# Designing a minibinder against NusB

Y127 stands out on this face of NusB, a transcription antitermination protein from Chloroflexota. Its aromatic ring sits where a helix gives way to a loop, and with F30, L93 and I126 it forms a largely hydrophobic patch. The site also includes the target's acidic E31, E49 and D130.

Target sequence: MGVTQKPEIFTNMLRRNRSKGRSLALQTLFEIDLTKHHMDDVLGHLMVESDLDENHLKFAREIVFGVLDKKKQIDSLIAECATEREVGDLSSLDKSVLRMGILELLDFSDTPPKVVVNEAVELAKIYGSDNSYKFVNGVLGSVLQKLKIKE

Starting binder sequence: DEYLEVIEDKLEEFVEALADGSAKILKRQVRMAIMLAKILARSKDSPEGRETLAELDELAEIVAETDTEDGEVPPENRQEFYPYFQRALERLR

The predicted pose of the binder on its target:
């Protein structure tokens, strides 16, 4: 078991530092999906309503922009990995959590993949339906395998 | 504009379920209803919308602190949550 205290300490600090940014990003992506409004407008009013510092806001903006920039690639991965459900039948919340998680796996190499998956599962527990967290966990696990990402 | 009618319909359906008494209401459903109600409130860009946003922020804190069994909201908490959604719909329609 090569796991050290450093990875556990690192994971805890990253969760605390970025969890609020991920929550803001999730809410932003959910509202964009529902309203089709531009990200600058949606993120702008959610930033006013939040009491987050600039680092959290920058992180959230990077996630939202990244998801929108790569939406076709991300949704294609969801469609390939969510074998029991059509992407169009997924709730806007489940889609938003998956889109964020996949974006982080693709573009945020400084975040360990296990942390990305755990954070997505936690968001699904907070906002999703009874089965959302299991579904999110399964899909992101399949995405890791398809992208050949080592844990 | 069309998303607003969808939101209003979903919120009306949720409020009816809250009032029903026999319906099972999950904490996650309340959180989703709050998110939808806030989208509706922001669309008004009015003093009524801003007042409703502040009340929904208060409700979100109450909901976060609400203990549940298997995610189900107890009846007394349903009675506590109901006026927030009813006022939101009344102000924003």
């Amino acid at each position: 078991m090569g796991v050290t205290q450093k990875p556990e300490i690192f994971t805890n600090m990253l969760r605390r530092n970025r969890s609020k940014g991920r929550s803001l990003a999730l809410q932003t992506l959910f509202e964009i999906d529902l309203t089709k409004h531009h990200m600058d407008d949606v993120l702008g009013h959610l930033m006013v309503e939040s009491d987050l510092d600039e680092n959290h806001l920058k992180f959230a903006r990077e996630i939202v922009f990244g998801v929108l920039d790569k939406k076709k690639q991300i949704d294609s991965l969801i469609a390939e990995c969510a074998t029991e459900r059509e992407v169009g039948d997924l709730s806007s919340l489940d889609k938003s959590v998956l889109r964020m998680g996949i974006l982080e796996l693709l573009d945020f190499s400084d975040t360990p993949p296990k942390v990305v998956v755990n954070e997505a599962v936690e968001l699904a527990k907070i906002y999703g339906s009874d089965n959302s967290y299991k579904f999110v966990n399964g899909v992101l696990g399949s995405v890791l395998q398809k992208l050949k990402i080592k844990e | 504009d069309e998303y607003l009618e969808v939101i209003e319909d979903k919120l009306e359906e949720f409020v009816e379920a809250l009032a029903d008494g026999s319906a099972k209401i999950l904490k996650r459903q309340v959180r989703m209803a709050i998110m939808l109600a806030k989208i509706l409130a922001r669309s008004k860009d009015s003093p009524e919308g801003r007042e409703t946003l502040a009340e929904l922020d208060e409700l979100a804190e109450i909901v976060a602190e609400t203990d549940t069994e298997d995610g189900e909201v107890p009846p007394e908490n349903r009675q506590e949550f109901y006026p927030y959604f009813q006022r939101a719909l009344e102000r924003l329609r």

The 93-residue binder meets NusB mainly through its second helix. All structures and binding effects described here come from computation, and none has been measured in an experiment. Each design is made from, and compared with, the best one so far, called the template.

## Y3->H + M35->L

What does Y3->H + M35->L do to the starting binder?

It is predicted to strengthen binding greatly, and this design becomes the template. In the first helix, H3 gives up tyrosine's hydrogen bond to target H37 and rests against target L34, T35 and K36. In the second, L35 keeps methionine's contacts with target Q27, F30 and Y127. Binder M32 now reaches Y127, while binder R42 gains target L46 and loses its hydrogen bond to H45. Leucine may fill the same space with less flexibility, but neither edit can be credited separately.

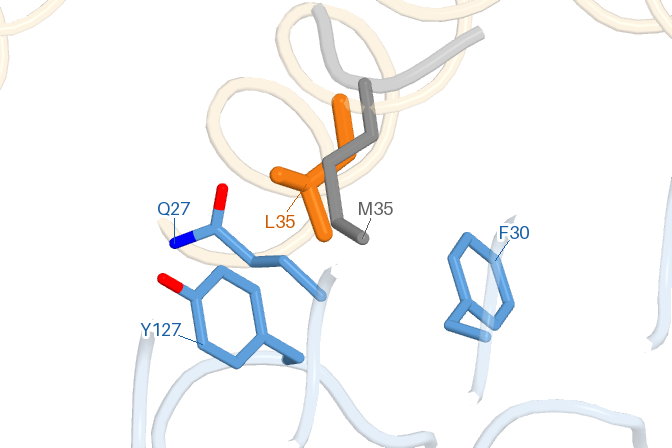
M35->L is shown with the old side chain in gray, the new one in orange, and target Q27, F30 and Y127 in blue. Dashes in these pictures mark polar contacts in a single prediction; the text goes by what most predictions agree on, which may be fewer bonds.

## I7->L + R31->W

How does the binder fare with I7->L + R31->W?

The pair is predicted to weaken binding, so the template stays. L7, in the first helix, touches target L34 as isoleucine does. W31, in the second, still lies against target I126 and Y127 but loses arginine's hydrogen bond to the I126 backbone. The bulky ring may fit poorly there, though either edit could be responsible.

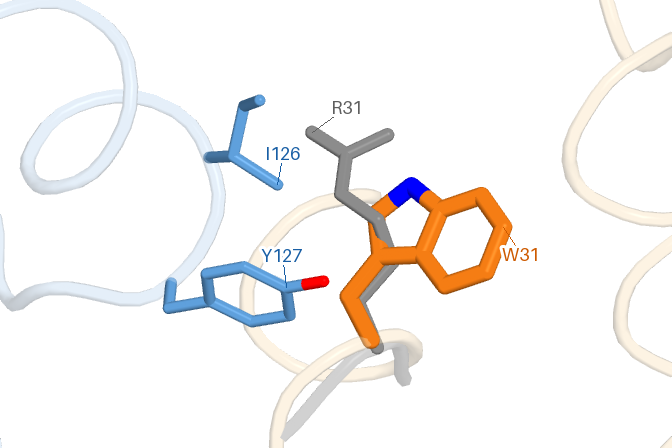
R31->W is shown beside target I126 and Y127.

## R42->L

What follows from R42->L?

This edit is predicted to weaken binding sharply and is dropped. From the second helix, R42 forms salt bridges with target E31 and E49 and leans on H45 and L46. With leucine, the binder cannot be placed reliably, so its new contacts are unknown. The two acids probably need a long, positively charged partner.

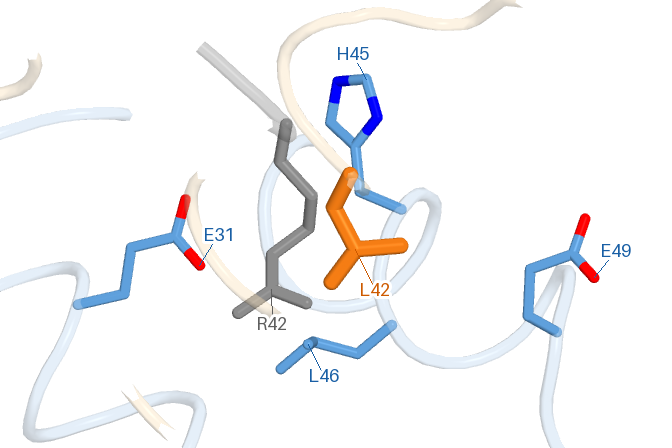
R42->L is shown with target E31, H45, L46 and E49.

## L26->K + R31->Q

What is the effect of L26->K + R31->Q?

Together they are predicted to strengthen binding, and both enter the template. The binder's loop residue L26 only grazes target D130, and K26 has no consistent partner. Q31 stays against target I126 and Y127 without the backbone hydrogen bond, and binder K38 loses its salt bridge to target E49. These contacts do not explain the gain.

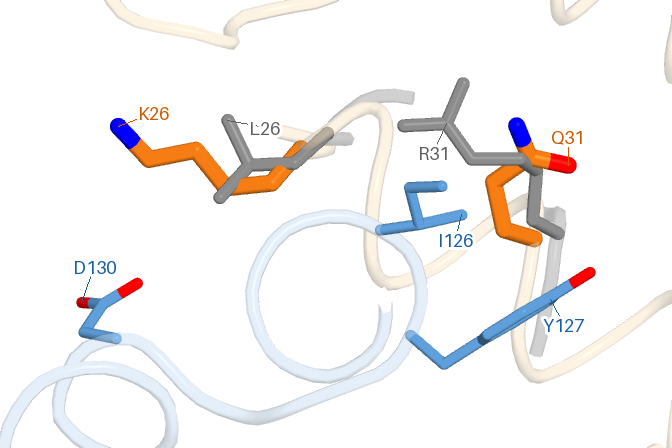
L26->K + R31->Q is shown near target I126, Y127 and D130.

## Q31->N

Does Q31->N make a difference?

Yes, it is predicted to strengthen binding and is carried forward. N31 keeps the contacts with target I126 and Y127 and restores the hydrogen bond to the I126 backbone. Asparagine is one carbon shorter than glutamine, which plausibly puts its amide at a better distance from the end of the target helix.

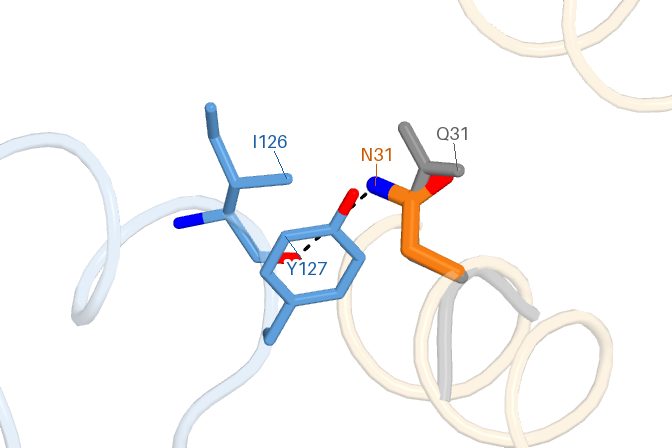
Q31->N is shown against target I126 and Y127.

## R28->M

What happens with R28->M?

Predicted binding is about the same, and the template stands. R28, in the second helix, touches target Y127, S129 and D130, with a hydrogen bond to the G128 backbone and a salt bridge to D130. Methionine retains only the S129 contact. Arginine's polar bonds may bring little net benefit, since water competes for the same groups.

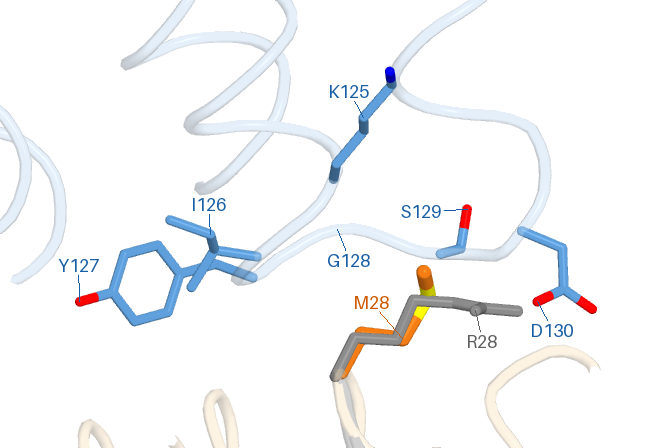
R28->M is shown with target residues K125 through D130.

## R28->S

How does R28->S compare with the template?

It leaves predicted binding essentially unchanged and is not adopted. Serine keeps the contact with target Y127 and the hydrogen bond to the G128 backbone, but loses S129 and D130. Taken with methionine, it suggests that the salt bridge to D130 is dispensable.

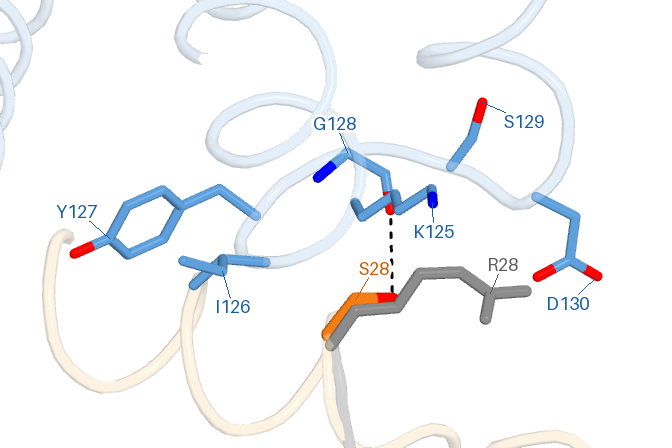
R28->S is shown beside target residues K125 through D130.

## N31->I

What comes of N31->I?

Binding is predicted to weaken greatly, so N31 stays. Isoleucine touches target Y127 but loses both the packing and the backbone hydrogen bond with I126. Binder R28 and M32 also lose contact with Y127, although R42 picks up target H45. A branched, nonpolar side chain cannot donate the hydrogen bond, and it may also disturb how its neighbors sit.

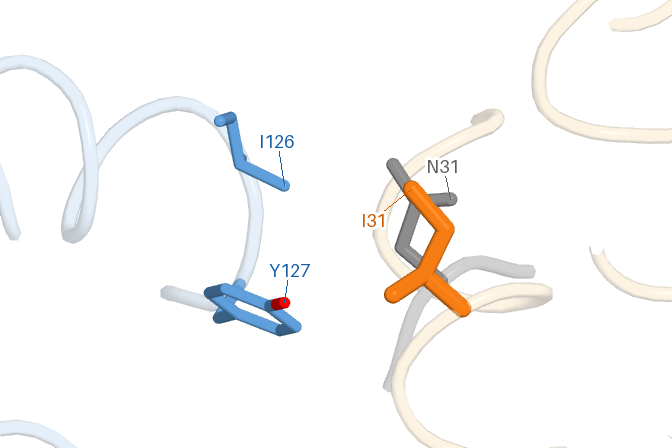
N31->I is shown with target I126 and Y127.

## M32->Q

How does the interface respond to M32->Q?

Predicted binding holds about level, and the template keeps methionine. In the second helix, M32 lies against target F30, L93 and Y127. Glutamine keeps F30 and forms a hydrogen bond to the Y127 backbone, while binder R28 adds packing against target G128. The new polar bond may offset the lost hydrophobic contact.

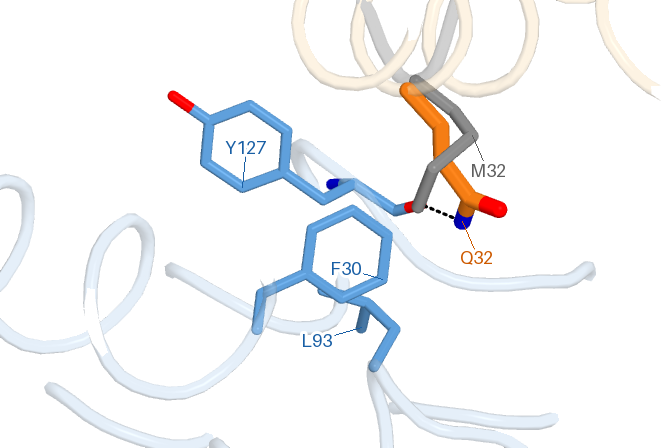
M32->Q is shown among target F30, L93 and Y127.

## H3->Y + R28->S

Where does H3->Y + R28->S leave the design?

Binding is predicted to stay much the same, and neither edit is kept. H3 touches target T35 and K36, whereas Y3 touches T35 and forms a hydrogen bond to H37. S28 again keeps target Y127 and G128 without the D130 salt bridge. Binder D1 loses its hydrogen bond to H37, and R42 shifts its packing from target E49 to H45. Since S28 alone is neutral, the tyrosine appears neutral too, which points indirectly to M35->L as the source of the first design's gain.

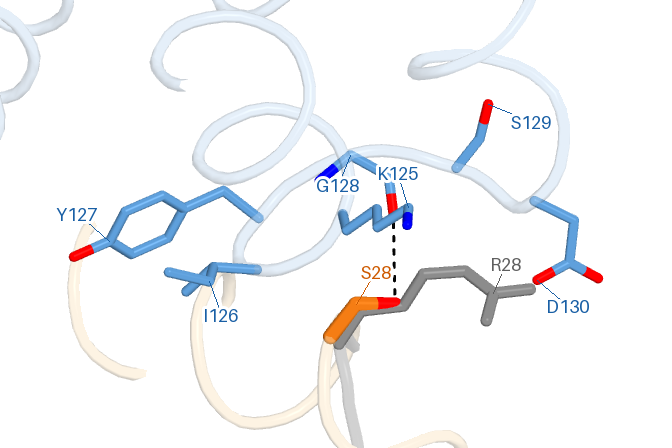
R28->S is shown along target residues K125 through D130.

## I7->N

What does I7->N do?

It is predicted to weaken binding and is set aside. N7 still meets target L34, but a polar amide is probably a poorer partner for leucine than isoleucine is. Binder D1 loses its hydrogen bond to target H37, and binder H3 loses target T35 and K36, suggesting that position 7 helps seat the start of the first helix.

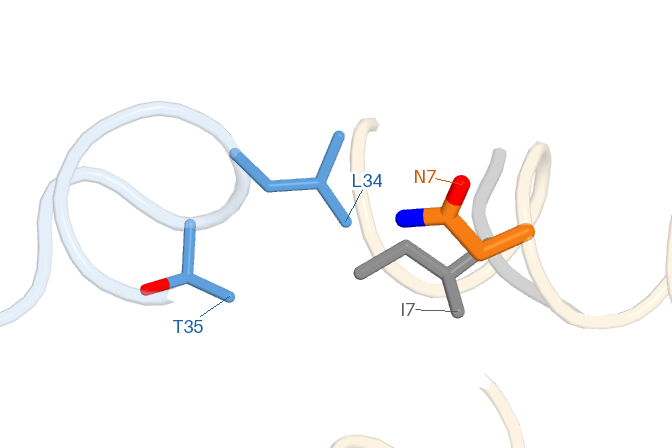
I7->N is shown next to target L34 and T35.

## R28->I + N31->V

What is the result of R28->I + N31->V?

The combination is predicted to weaken binding severely, and the template is retained. The edits remove side chains that hydrogen-bond to the target backbone at G128 and I126, and no dependable arrangement of the complex emerges. Valine is the likelier cause, because it resembles the isoleucine tried at 31 and position 28 accepts other replacements, but this design does not isolate it.

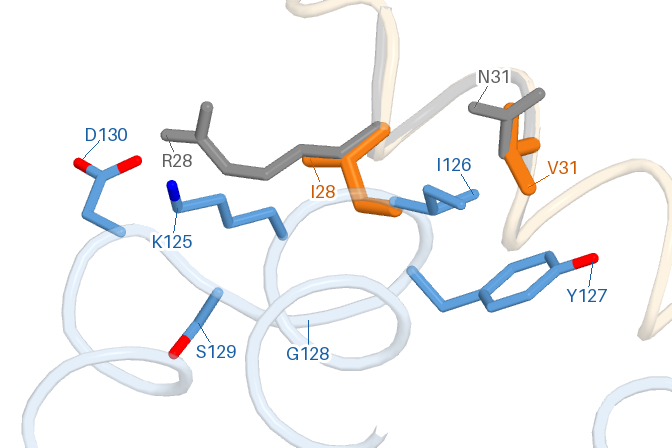
R28->I + N31->V is laid onto the template's pose beside target residues K125 through D130.

## L35->F + L53->V

How does L35->F + L53->V turn out?

These edits are predicted to weaken binding by a wide margin and are discarded. F35 keeps target Q27, F30 and Y127 and also reaches the target's L26, while binder K38 gains a hydrogen bond to Q27. In the third helix, V53 touches target E49 as leucine does. The added contacts do not account for the loss. Phenylalanine may crowd the patch, or valine may suit its helix less well.

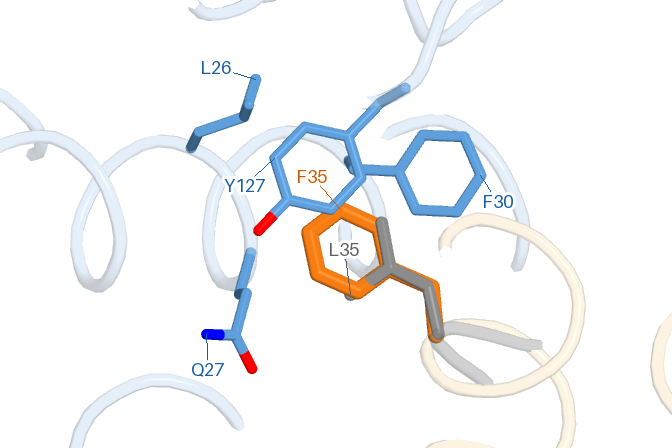
L35->F is shown with target L26, Q27, F30 and Y127.

## V6->Y + R28->S

Does V6->Y + R28->S make a difference?

No appreciable change in binding is predicted, so the template remains. V6, in the first helix, has no lasting contact with the target, and tyrosine only brushes target L34. S28 behaves as before, holding target Y127 and G128 and giving up S129 and D130. Position 6 seems too peripheral for the larger ring to matter.

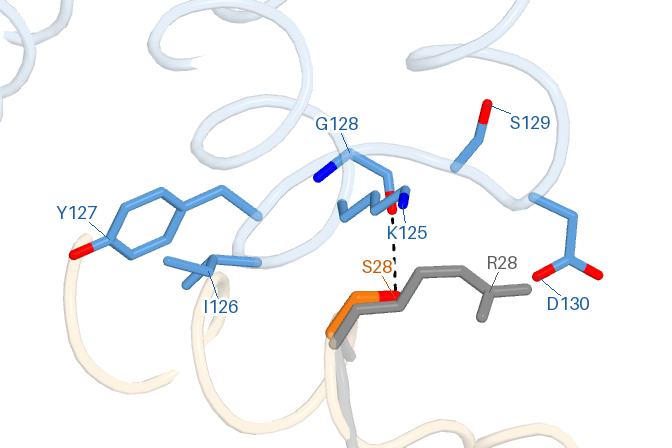
R28->S is shown near target residues K125 through D130.

## K38->S + L53->N

What happens under K38->S + L53->N?

Binding is predicted to weaken, and both edits are left behind. In the current template, K38 on the second helix forms a salt bridge with target E49, while serine finds no stable partner. N53 keeps leucine's contact with E49 and adds a hydrogen bond, but binder R42 loses its own salt bridge to that residue. A neutral hydrogen bond seems a poor substitute for the charge pairing.

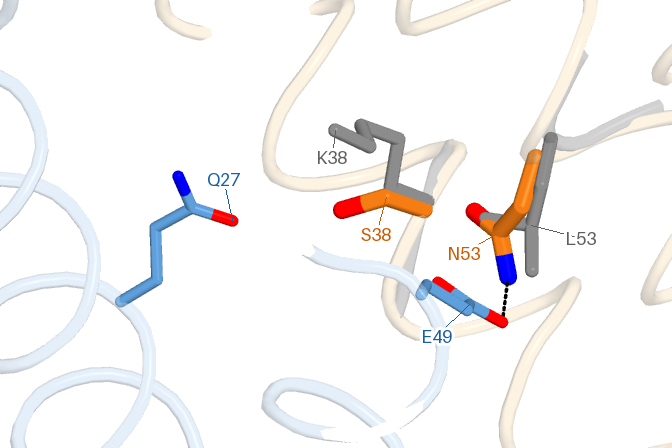
K38->S + L53->N is shown with target Q27 and E49.

## L53->P

How does the binder respond to L53->P?

The edit is predicted to weaken binding and is not taken up. Proline still touches target E49, and binder R42 gains target H45. Farther away, binder D1 loses its hydrogen bond to target H37, and H3 parts from target K36. Proline lacks a backbone NH and may distort the third helix enough to shift the binder.

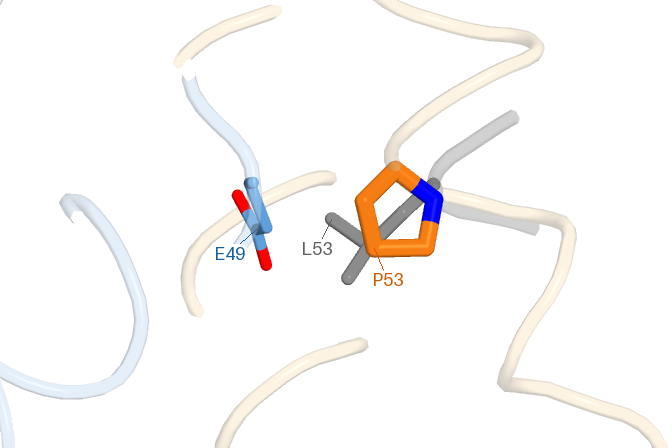
L53->P is shown beside target E49.

## The resulting binder

The best design overall carries Y3->H + L26->K + R31->N + M35->L, with position 31 reached by way of glutamine. Together these edits are predicted to strengthen binding greatly over the start, and the interface is modelled with confidence.

Final sequence: DEHLEVIEDKLEEFVEALADGSAKIKKRQVNMAILLAKILARSKDSPEGRETLAELDELAEIVAETDTEDGEVPPENRQEFYPYFQRALERLR

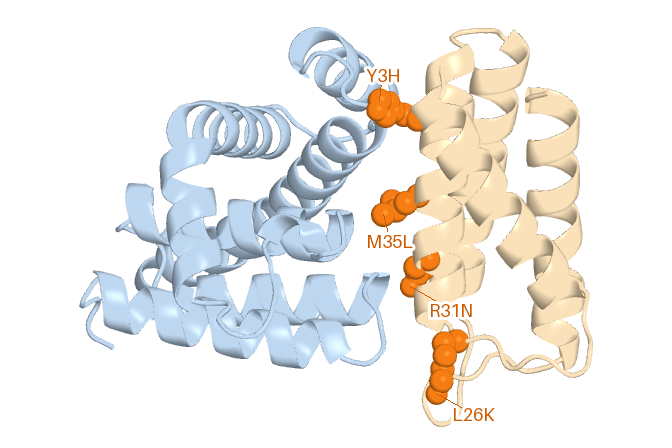
The whole final complex is shown with the target in pale blue, the binder in pale orange, and side chains that differ from the start as orange spheres.

## What does NusB want from a binder?

The predictions favor an interface carried by the binder's second helix. At position 31 they prefer asparagine, a short amide that bonds to the backbone of target I126. At 35 they favor leucine against target Q27, F30 and Y127, with binder M32, L36 and I39 also covering F30. At 42 they favor arginine bridging target E31 and E49, with K38 and L53 alongside E49. On the first helix, they prefer a hydrophobic I7 against target L34.

Binder positions 3, 6, 28 and 32 appear tolerant of the replacements tried, even where contacts disappear. The predictions argue against isoleucine at 31, leucine at 42, a polar amide at 7 and proline at 53. With less certainty, because the edits come in pairs, they also disfavor valine or tryptophan at 31, phenylalanine at 35 and removal of the positive charge at 38.